Mutations of a minibinder against cobalt-precorrin-5B (C(1))-methyltransferase

A methionine set in a β-strand, between a glycine and a tyrosine, is the landmark of this site on cobalt-precorrin-5B (C(1))-methyltransferase from Thermomonosporaceae. The binder is a 72-residue helical miniprotein, and each candidate is made from the running best and compared with it. All structures and all effects on binding described here come from computation, not experiment.

Target sequence, possibly a single domain of the enzyme: MSEEPEQPRTGRTAEPPESRRPGGVEQAVSASAAQGERTLVLYTGGPTGKGARKMLPKLPEVCFVAVGDSTGAALRRAVEHGIPQVIFVGTADDLTGLAAGALVSTEPLGEITAEMGGSPELAAEVGAAGTVRHAYELWEAAGLLGPCGRELCRRAAGVLERFAAGETAADPALAAAPGGPLAVQVVLVDFTGGRMVGMYGRLAR

Starting binder: MKDETEFNREKVYDLFFEFFYQALEQAEKDPEQAKQIFKYQESYIKENEEELSEGEKEELKKLKEKFEKKIS

The predicted pose of the binder on its target:
């Protein structure tokens, strides 16, 4: 099998990623809006989707949208429809990708480690871990998974809220209240998707 | 009866209470981590305090008391 360019796909999912097809994520967000829903739950794959539904059992199925690497498209469409609340449910890989930008590295995780009270030696080890899973395991072994996981959520939430605010700054028809058009909650789950590890964000008014 | 907006809010506040219950579960194994999680969760709730119902405020108070007993 030939290797596909890594930019179009960031990984494989266990379920068919219909919402990842061109227009599929936007269509799913618009379907949620058409039902009058004010909360959109974004997740990246089967395990995070199952975890999200377990944690938010009162939300109807239409609220849950698989995004993969189409998170920006989902946010743009949510803003266009006036959906005020997004909850993003992801693993440490997912959140590091949001916080670190185009090239995923563990270096920002080392910075988080130092900020949350890890030793300089641990921070260096996490920063050089090479994989997010290894960095996460170092946090867990050191008893810092809670505070570091929450700070990772904070960084990811800031990226998503700034993206949404940027979408409205260029379009007067989408002008928003102070603080941006979208309240974002980020939930970090373990790599099985079944256990919430951390959370950061705002609830919509 | 509560309006439609308040009903939606109740649907998402379960996430906050689920997280407090998970923090309580961790309190015995790693009380310092659990304290940090609880502290940060409280800061999120303060940002939304005006939107909490009286029942939600009462439940939060009970969770704080239960957490404090577990870590003392």
């Amino acid at each position: 099998m030939s290797e596909e360019p890594e930019q179009p796909r960031t990984g494989r999912t266990a379920e068919p990623p219909e919402s990842r097809r061109p227009g599929g994520v936007e269509q799913a967000v618009s379907a949620s809006a058409a039902q009058g829903e004010r909360t959109l739950v974004l997740y990246t794959g089967g395990p995070t989707g199952k975890g999200a539904r377990k944690m938010l059992p009162k939300l109807p199925e239409v609220c849950f949208v698989a995004v993969g690497d189409s998170t920006g498209a989902a946010l743009r469409r949510a803003v266009e429809h006036g959906i005020p609340q997004v909850i993003f449910v992801g693993t440490a890989d997912d959140l590091t990708g949001l916080a670190a930008g185009a090239l995923v590295s563990t270096e920002p995780l080392g910075e988080i480690t130092a900020e949350m009270g890890g030793s300089p030696e641990l921070a260096a080890e996490v920063g050089a871990a090479g994989t997010v899973r290894h960095a996460y395991e170092l946090w867990e072994a050191a008893g810092l998974l809670g505070p570091c996981g929450r700070e990772l959520c904070r960084r990811a939430a800031g990226v998503l809220e700034r993206f949404a605010a940027g979408e409205t700054a260029a379009d007067p028809a989408l002008a928003a209240a102070p603080g941006g058009p979208l309240a974002v909650q980020v939930v970090l789950v373990d790599f099985t998707g079944g256990r919430m590890v951390g959370m950061y964000g705002r609830l919509a008014r | 009866m509560k309006d439609e907006t308040e009903f939606n809010r109740e649907k998402v506040y379960d996430l906050f209470f689920e997280f407090f219950y998970q923090a309580l579960e961790q309190a015995e194994k790693d009380p310092e981590q659990a304290k940090q999680i609880f502290k940060y969760q409280e800061s999120y709730i303060k940002e939304n305090e005006e939107e909490l119902s009286e029942g939600e405020k009462e439940e939060l108070k009970k969770l704080k008391e239960k957490f404090e007993k577990k870590i003392s």

(1) Isoleucine in place of Lys11, on the binder's first helix, is predicted to be beneficial. The starting design cannot be placed on the target with confidence, whereas this candidate has Ile11 resting against Lys58 and Leu59 of a target loop. A branched hydrocarbon probably suits the leucine and the aliphatic stem of the lysine, and it removes a positive charge from beside Lys58. The candidate becomes the running best.

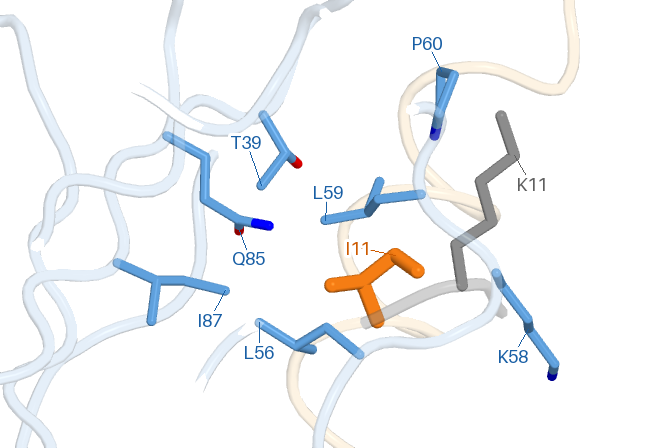
Isoleucine (orange) in place of Lys11 (gray), with target residues including Lys58 and Leu59 in blue. Here and below, any dashes link polar atoms that lie close in one sampled model; some don't hold up in repeat predictions, and the text doesn't count them.

(2) With arginine in place of Glu4, near the start of the first helix, the ranking is essentially unchanged. Glu4 lies against target Arg38 and forms a salt bridge with it; arginine keeps the contact but cannot pair the charge. Binder Tyr44 also leaves target Arg150. The salt bridge appears to contribute little here, and Glu4 stays.

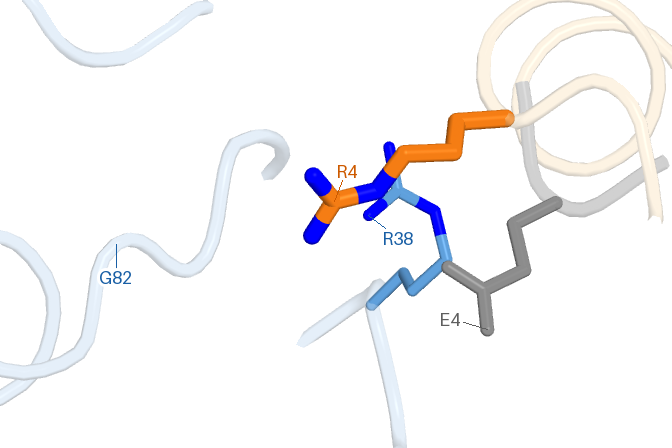
Arginine in place of Glu4, shown with target Arg38 and Gly82.

(3) Arginine in place of Phe16, midway along the first helix, ranks higher. Phenylalanine only packs against target Met199. Arginine preserves that contact and adds hydrogen bonds to target Gln185 and the backbone of Gly201, which suggests that the position rewards a long side chain with a hydrogen-bonding tip. Binder Asn8 also gains a hydrogen bond to target Gln85, and binder Glu10 a salt bridge to Lys58. Arg16 is carried forward.

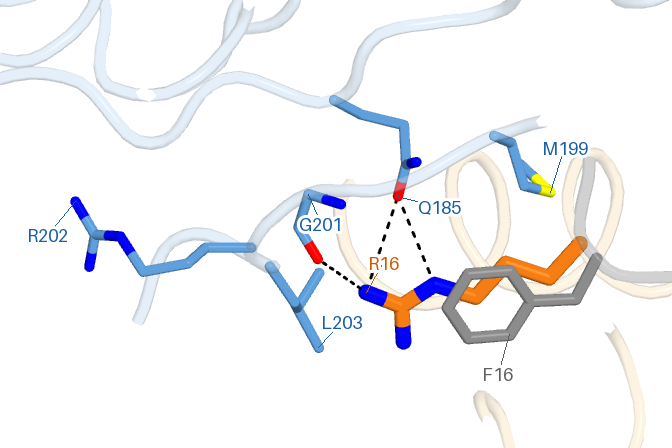
Arginine in place of Phe16, with target Gln185, Met199 and Gly201.

(4) Glutamate in place of Gln26, late in the first helix, is computed to be favorable. Both side chains lie against target Arg195, but glutamate adds a salt bridge with almost no change in shape, the likely source of the gain. Binder Gln22 also settles against Arg195, while binder Leu15 loses touch with target Met199 and binder Ser43 loses its hydrogen bond to Arg150. The running best now includes Glu26.

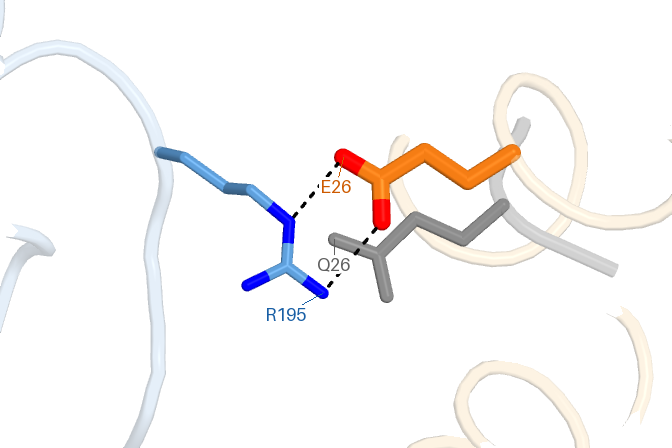
Glutamate in place of Gln26, beside target Arg195.

(5) A candidate with glutamine in place of Arg16 ranks lower. Glutamine still touches target Met199 but lacks the hydrogen bond to the Gly201 backbone. Binder Asn8 also ceases to pack against target Gln85, and the bridge from binder Glu10 to Lys58 breaks. Since neither phenylalanine nor glutamine bonds to Gly201, arginine's reach and hydrogen-bond donors are probably what set it apart. Arg16 is retained.

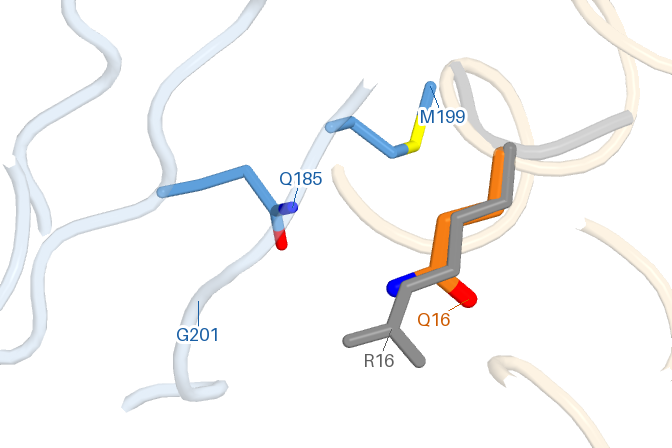
Glutamine in place of Arg16, near target Gln185, Met199 and Gly201.

(6) Aspartate in place of Gln36, on the second helix, is predicted to be strongly deleterious. Glutamine hydrogen-bonds to the backbone of target Gly143, whereas the shorter, charged aspartate finds no lasting partner. Binder Asn8 and Glu10 again lose their respective contacts with target Gln85 and Lys58. In this background the mutation may unsettle the wider interface, since the local loss seems small for so large a drop. The running best is unchanged.

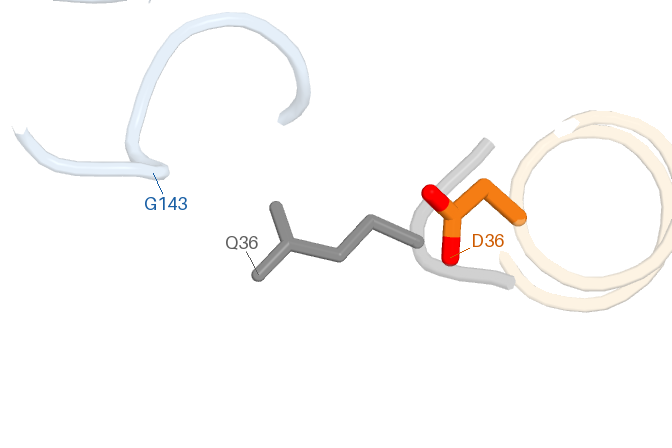
Aspartate in place of Gln36, with target Gly143.

(7) Alanine in place of Val12, on the first helix, ranks far worse. Valine sits against target Gln185 and Leu203, and with alanine the binder no longer has a reliably modelled position. Trimming the side chain plausibly removes support that this version of the interface depends on. Val12 is kept.

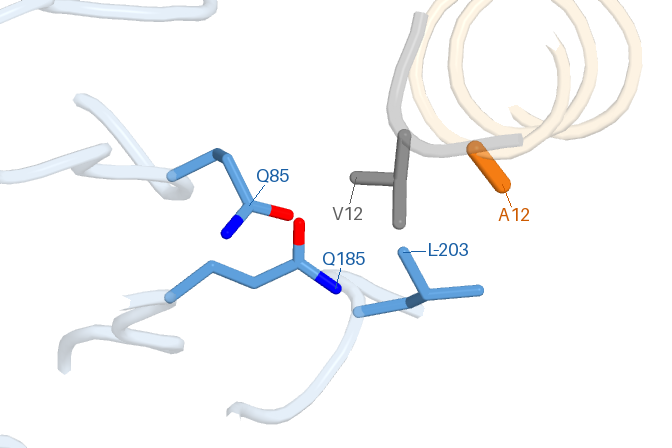
Alanine in place of Val12, with target Gln85, Gln185 and Leu203.

(8) Glycine in place of Glu26 is computed to be unfavorable. Both the packing and the salt bridge with target Arg195 disappear, and binder Gln22 leaves that arginine too. New contacts from binder Leu15 to target Met196 and Met199, and from binder Glu18 to Met55, do not compensate. The result is consistent with a preference for an acid facing Arg195, although glycine may also weaken the helix. Glu26 remains.

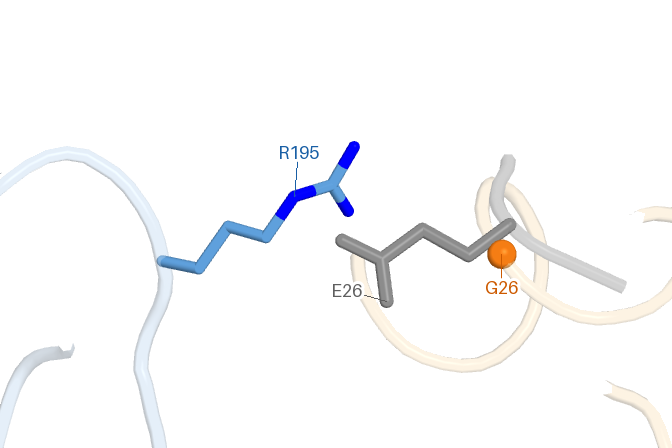
Glycine in place of Glu26, opposite target Arg195.

(9) Three mutations together, phenylalanine in place of Tyr13, lysine in place of Glu18 and aspartate in place of Gln36, rank better. On the first helix, Phe13 packs against target Leu203, which tyrosine only grazes, and Lys18 spans target Met55 and Met196, where glutamate reaches only the latter. Asp36 again gives up the hydrogen bond to target Gly143. Elsewhere, binder Leu15 meets target Met199, binder Gln33 meets Arg195, and binder Glu51 meets Leu203. Added nonpolar contact may explain the gain, but no single mutation can be credited, and the contacts do not show why Asp36, so costly alone, is tolerated here. All three enter the running best.

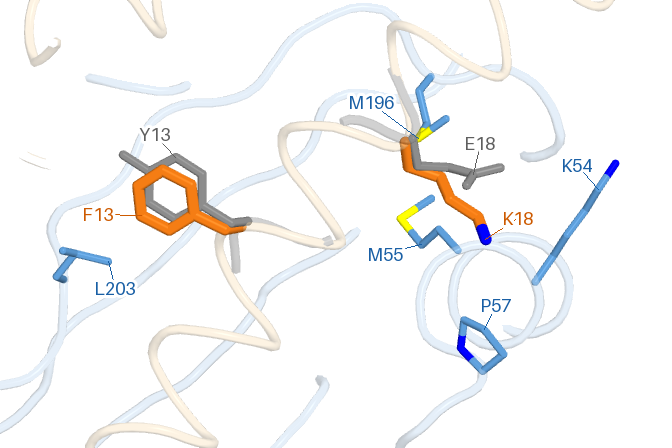
Lysine in place of Glu18 and phenylalanine in place of Tyr13, with target Met55, Met196 and Leu203.

(10) Glutamine in place of Thr5, early in the first helix, is predicted to be neutral. Threonine only brushes Arg205, the last residue of the target sequence, whereas glutamine lies against it and hydrogen-bonds to its backbone. Contacts with a potentially mobile chain end may be worth little. The mutation is not adopted.

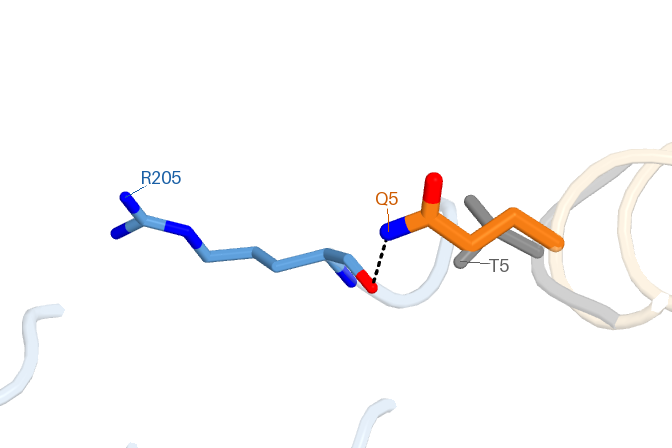
Glutamine in place of Thr5, next to target Arg205.

(11) Threonine in place of Ile11, histidine in place of Phe19 and alanine in place of Tyr44 jointly rank much lower. Thr11 exchanges packing on target Lys58 and Leu59 for glancing contacts with Thr39, Leu56, Leu59 and Ile87. Phe19, on the first helix, covers the target from Met196 through Met199; the more polar histidine keeps most of this but loses Val197. Ala44, on the second helix, has none of tyrosine's packing on target Arg150, Met199 and Tyr200, nor its hydrogen bond to the Gly201 backbone. Binder Asn8 also loses bonds to target Arg38 and Gln85. Reduced hydrophobic coverage is a likely cause, though the blame cannot be apportioned. None of the three is kept.

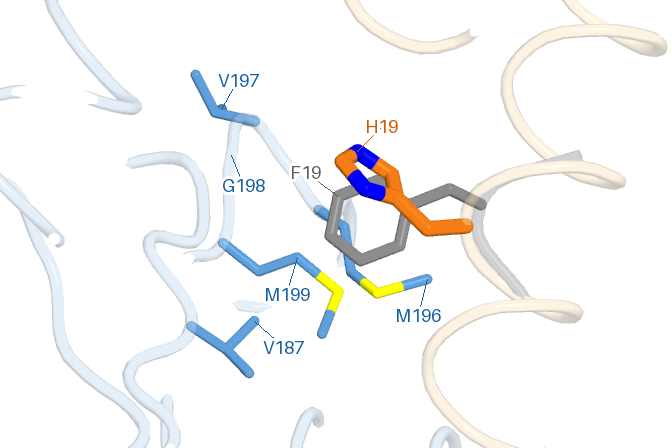
Histidine in place of Phe19, with target Val187 and Met196 through Met199.

(12) The candidate with aspartate in place of Tyr40, on the second helix, ranks worse. Tyrosine packs on Gly146 and Pro147 of a target helix, and its backbone hydrogen-bonds to Arg150. Aspartate contacts Arg150 and forms a salt bridge with it but leaves the glycine and proline uncovered. The binder also loses the links from its Glu10 to Lys58, its Leu15 to Val187 and its Arg16 to Gly201. A broad ring seems to serve this patch better than an added charge pair, so Tyr40 stays.

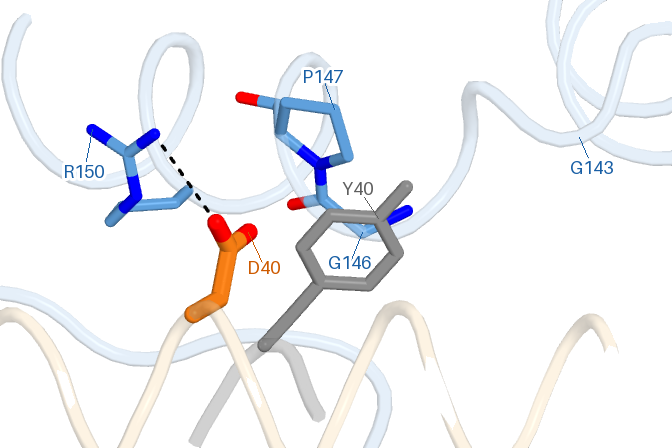
Aspartate in place of Tyr40, with target Gly146, Pro147 and Arg150.

(13) Alanine in place of Val12, now in the newer running best, ranks about the same. Valine's packing on target Gln185 and Leu203 dwindles to light contact with these residues and Gln85. Binder Arg16 gains a hydrogen bond to Gln185, while binder Arg9 leaves Leu203 and binder Gln33 loses its bond to target Glu140. The contrast with candidate 7 suggests that the mutations of candidate 9 make the interface less reliant on valine. Val12 nevertheless remains.

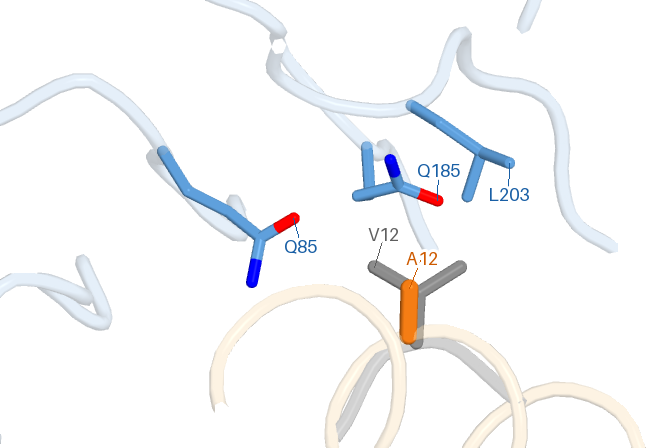
Alanine in place of Val12, shown with target Gln85, Gln185 and Leu203.

(14) Alanine in place of Pro31, at the start of the second helix, is computed to be highly unfavorable. Neither residue has a persistent contact with the target, and the only change noted is that binder Leu15 gains contact with target Met196. The interface therefore does not explain the drop. Proline may help set the turn between the helices, and it is retained.

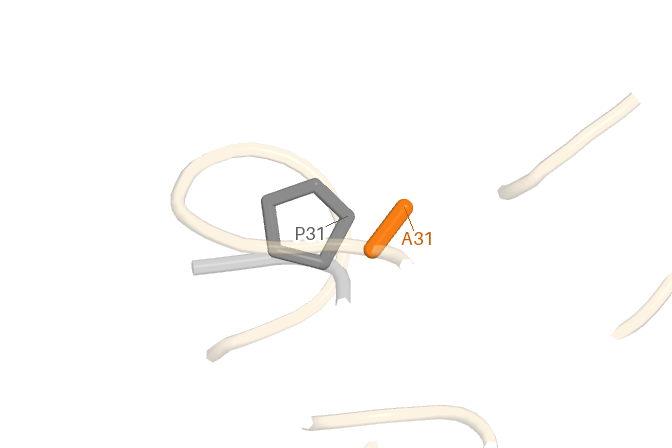
Alanine in place of Pro31, with no target residue close enough to be drawn.

(15) Combining threonine in place of Glu4, aspartate in place of Glu10 and arginine in place of Tyr44 is predicted to be deleterious. Thr4 still touches target Arg38 but has no salt bridge, and the shorter Asp10 loses the bridge to Lys58. Arg44 keeps the hydrogen bond to the target's Gly201 backbone but not the packing on Arg150, Met199 and Tyr200. Binder Asp36 picks up target Gly146, Pro147 and a salt bridge to Arg150, while the binder's Arg16, Lys18 and Gln33 lose their respective links to Gly201, Met196 and Glu140. The lost aromatic packing and charge pairs may both matter, but their effects cannot be separated. The running best stands.

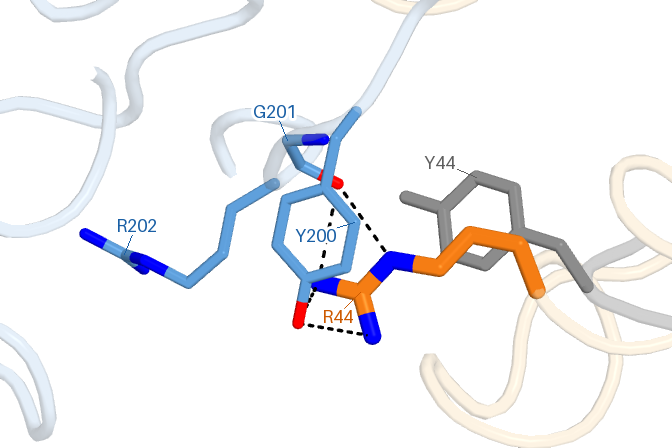
Arginine in place of Tyr44, with the previous binder laid onto the new pose, near target Tyr200, Gly201 and Arg202.

Candidate 9 is the best overall, ranking far higher than the start and having a confidently predicted interface. It carries Ile11, Phe13, Arg16, Lys18, Glu26 and Asp36.

Final binder: MKDETEFNREIVFDLRFKFFYQALEEAEKDPEQAKDIFKYQESYIKENEEELSEGEKEELKKLKEKFEKKIS

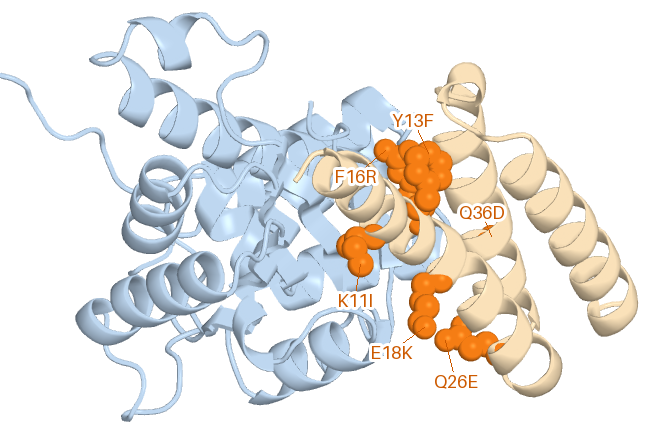
The whole final complex, with the target in pale blue, the binder in pale orange and side chains that differ from the start as orange spheres.

The predictions favor a binder that covers the target's nonpolar surface around Met199 and makes polar contacts at its edges. Single mutations support a hydrophobic side chain at binder position 11 against Lys58 and Leu59, arginine at 16 reaching the Gly201 backbone, an acid at 26 facing Arg195, and an aromatic ring at 40 over Gly146 and Pro147. Binder Leu15, Phe19 and Tyr44 surround Met199 in the model, and binder Phe13 and Lys18 extend the packing to Leu203 and Met55, although none is tested alone.

The predictions disfavor trading these large packing residues for smaller or more polar ones, and replacing binder Pro31 with alanine despite its distance from the target. The changes tried at binder positions 4 and 5 make little difference on their own. Alanine at 12 and aspartate at 36 call for caution, since each is computed to be very costly in one background and tolerated in another.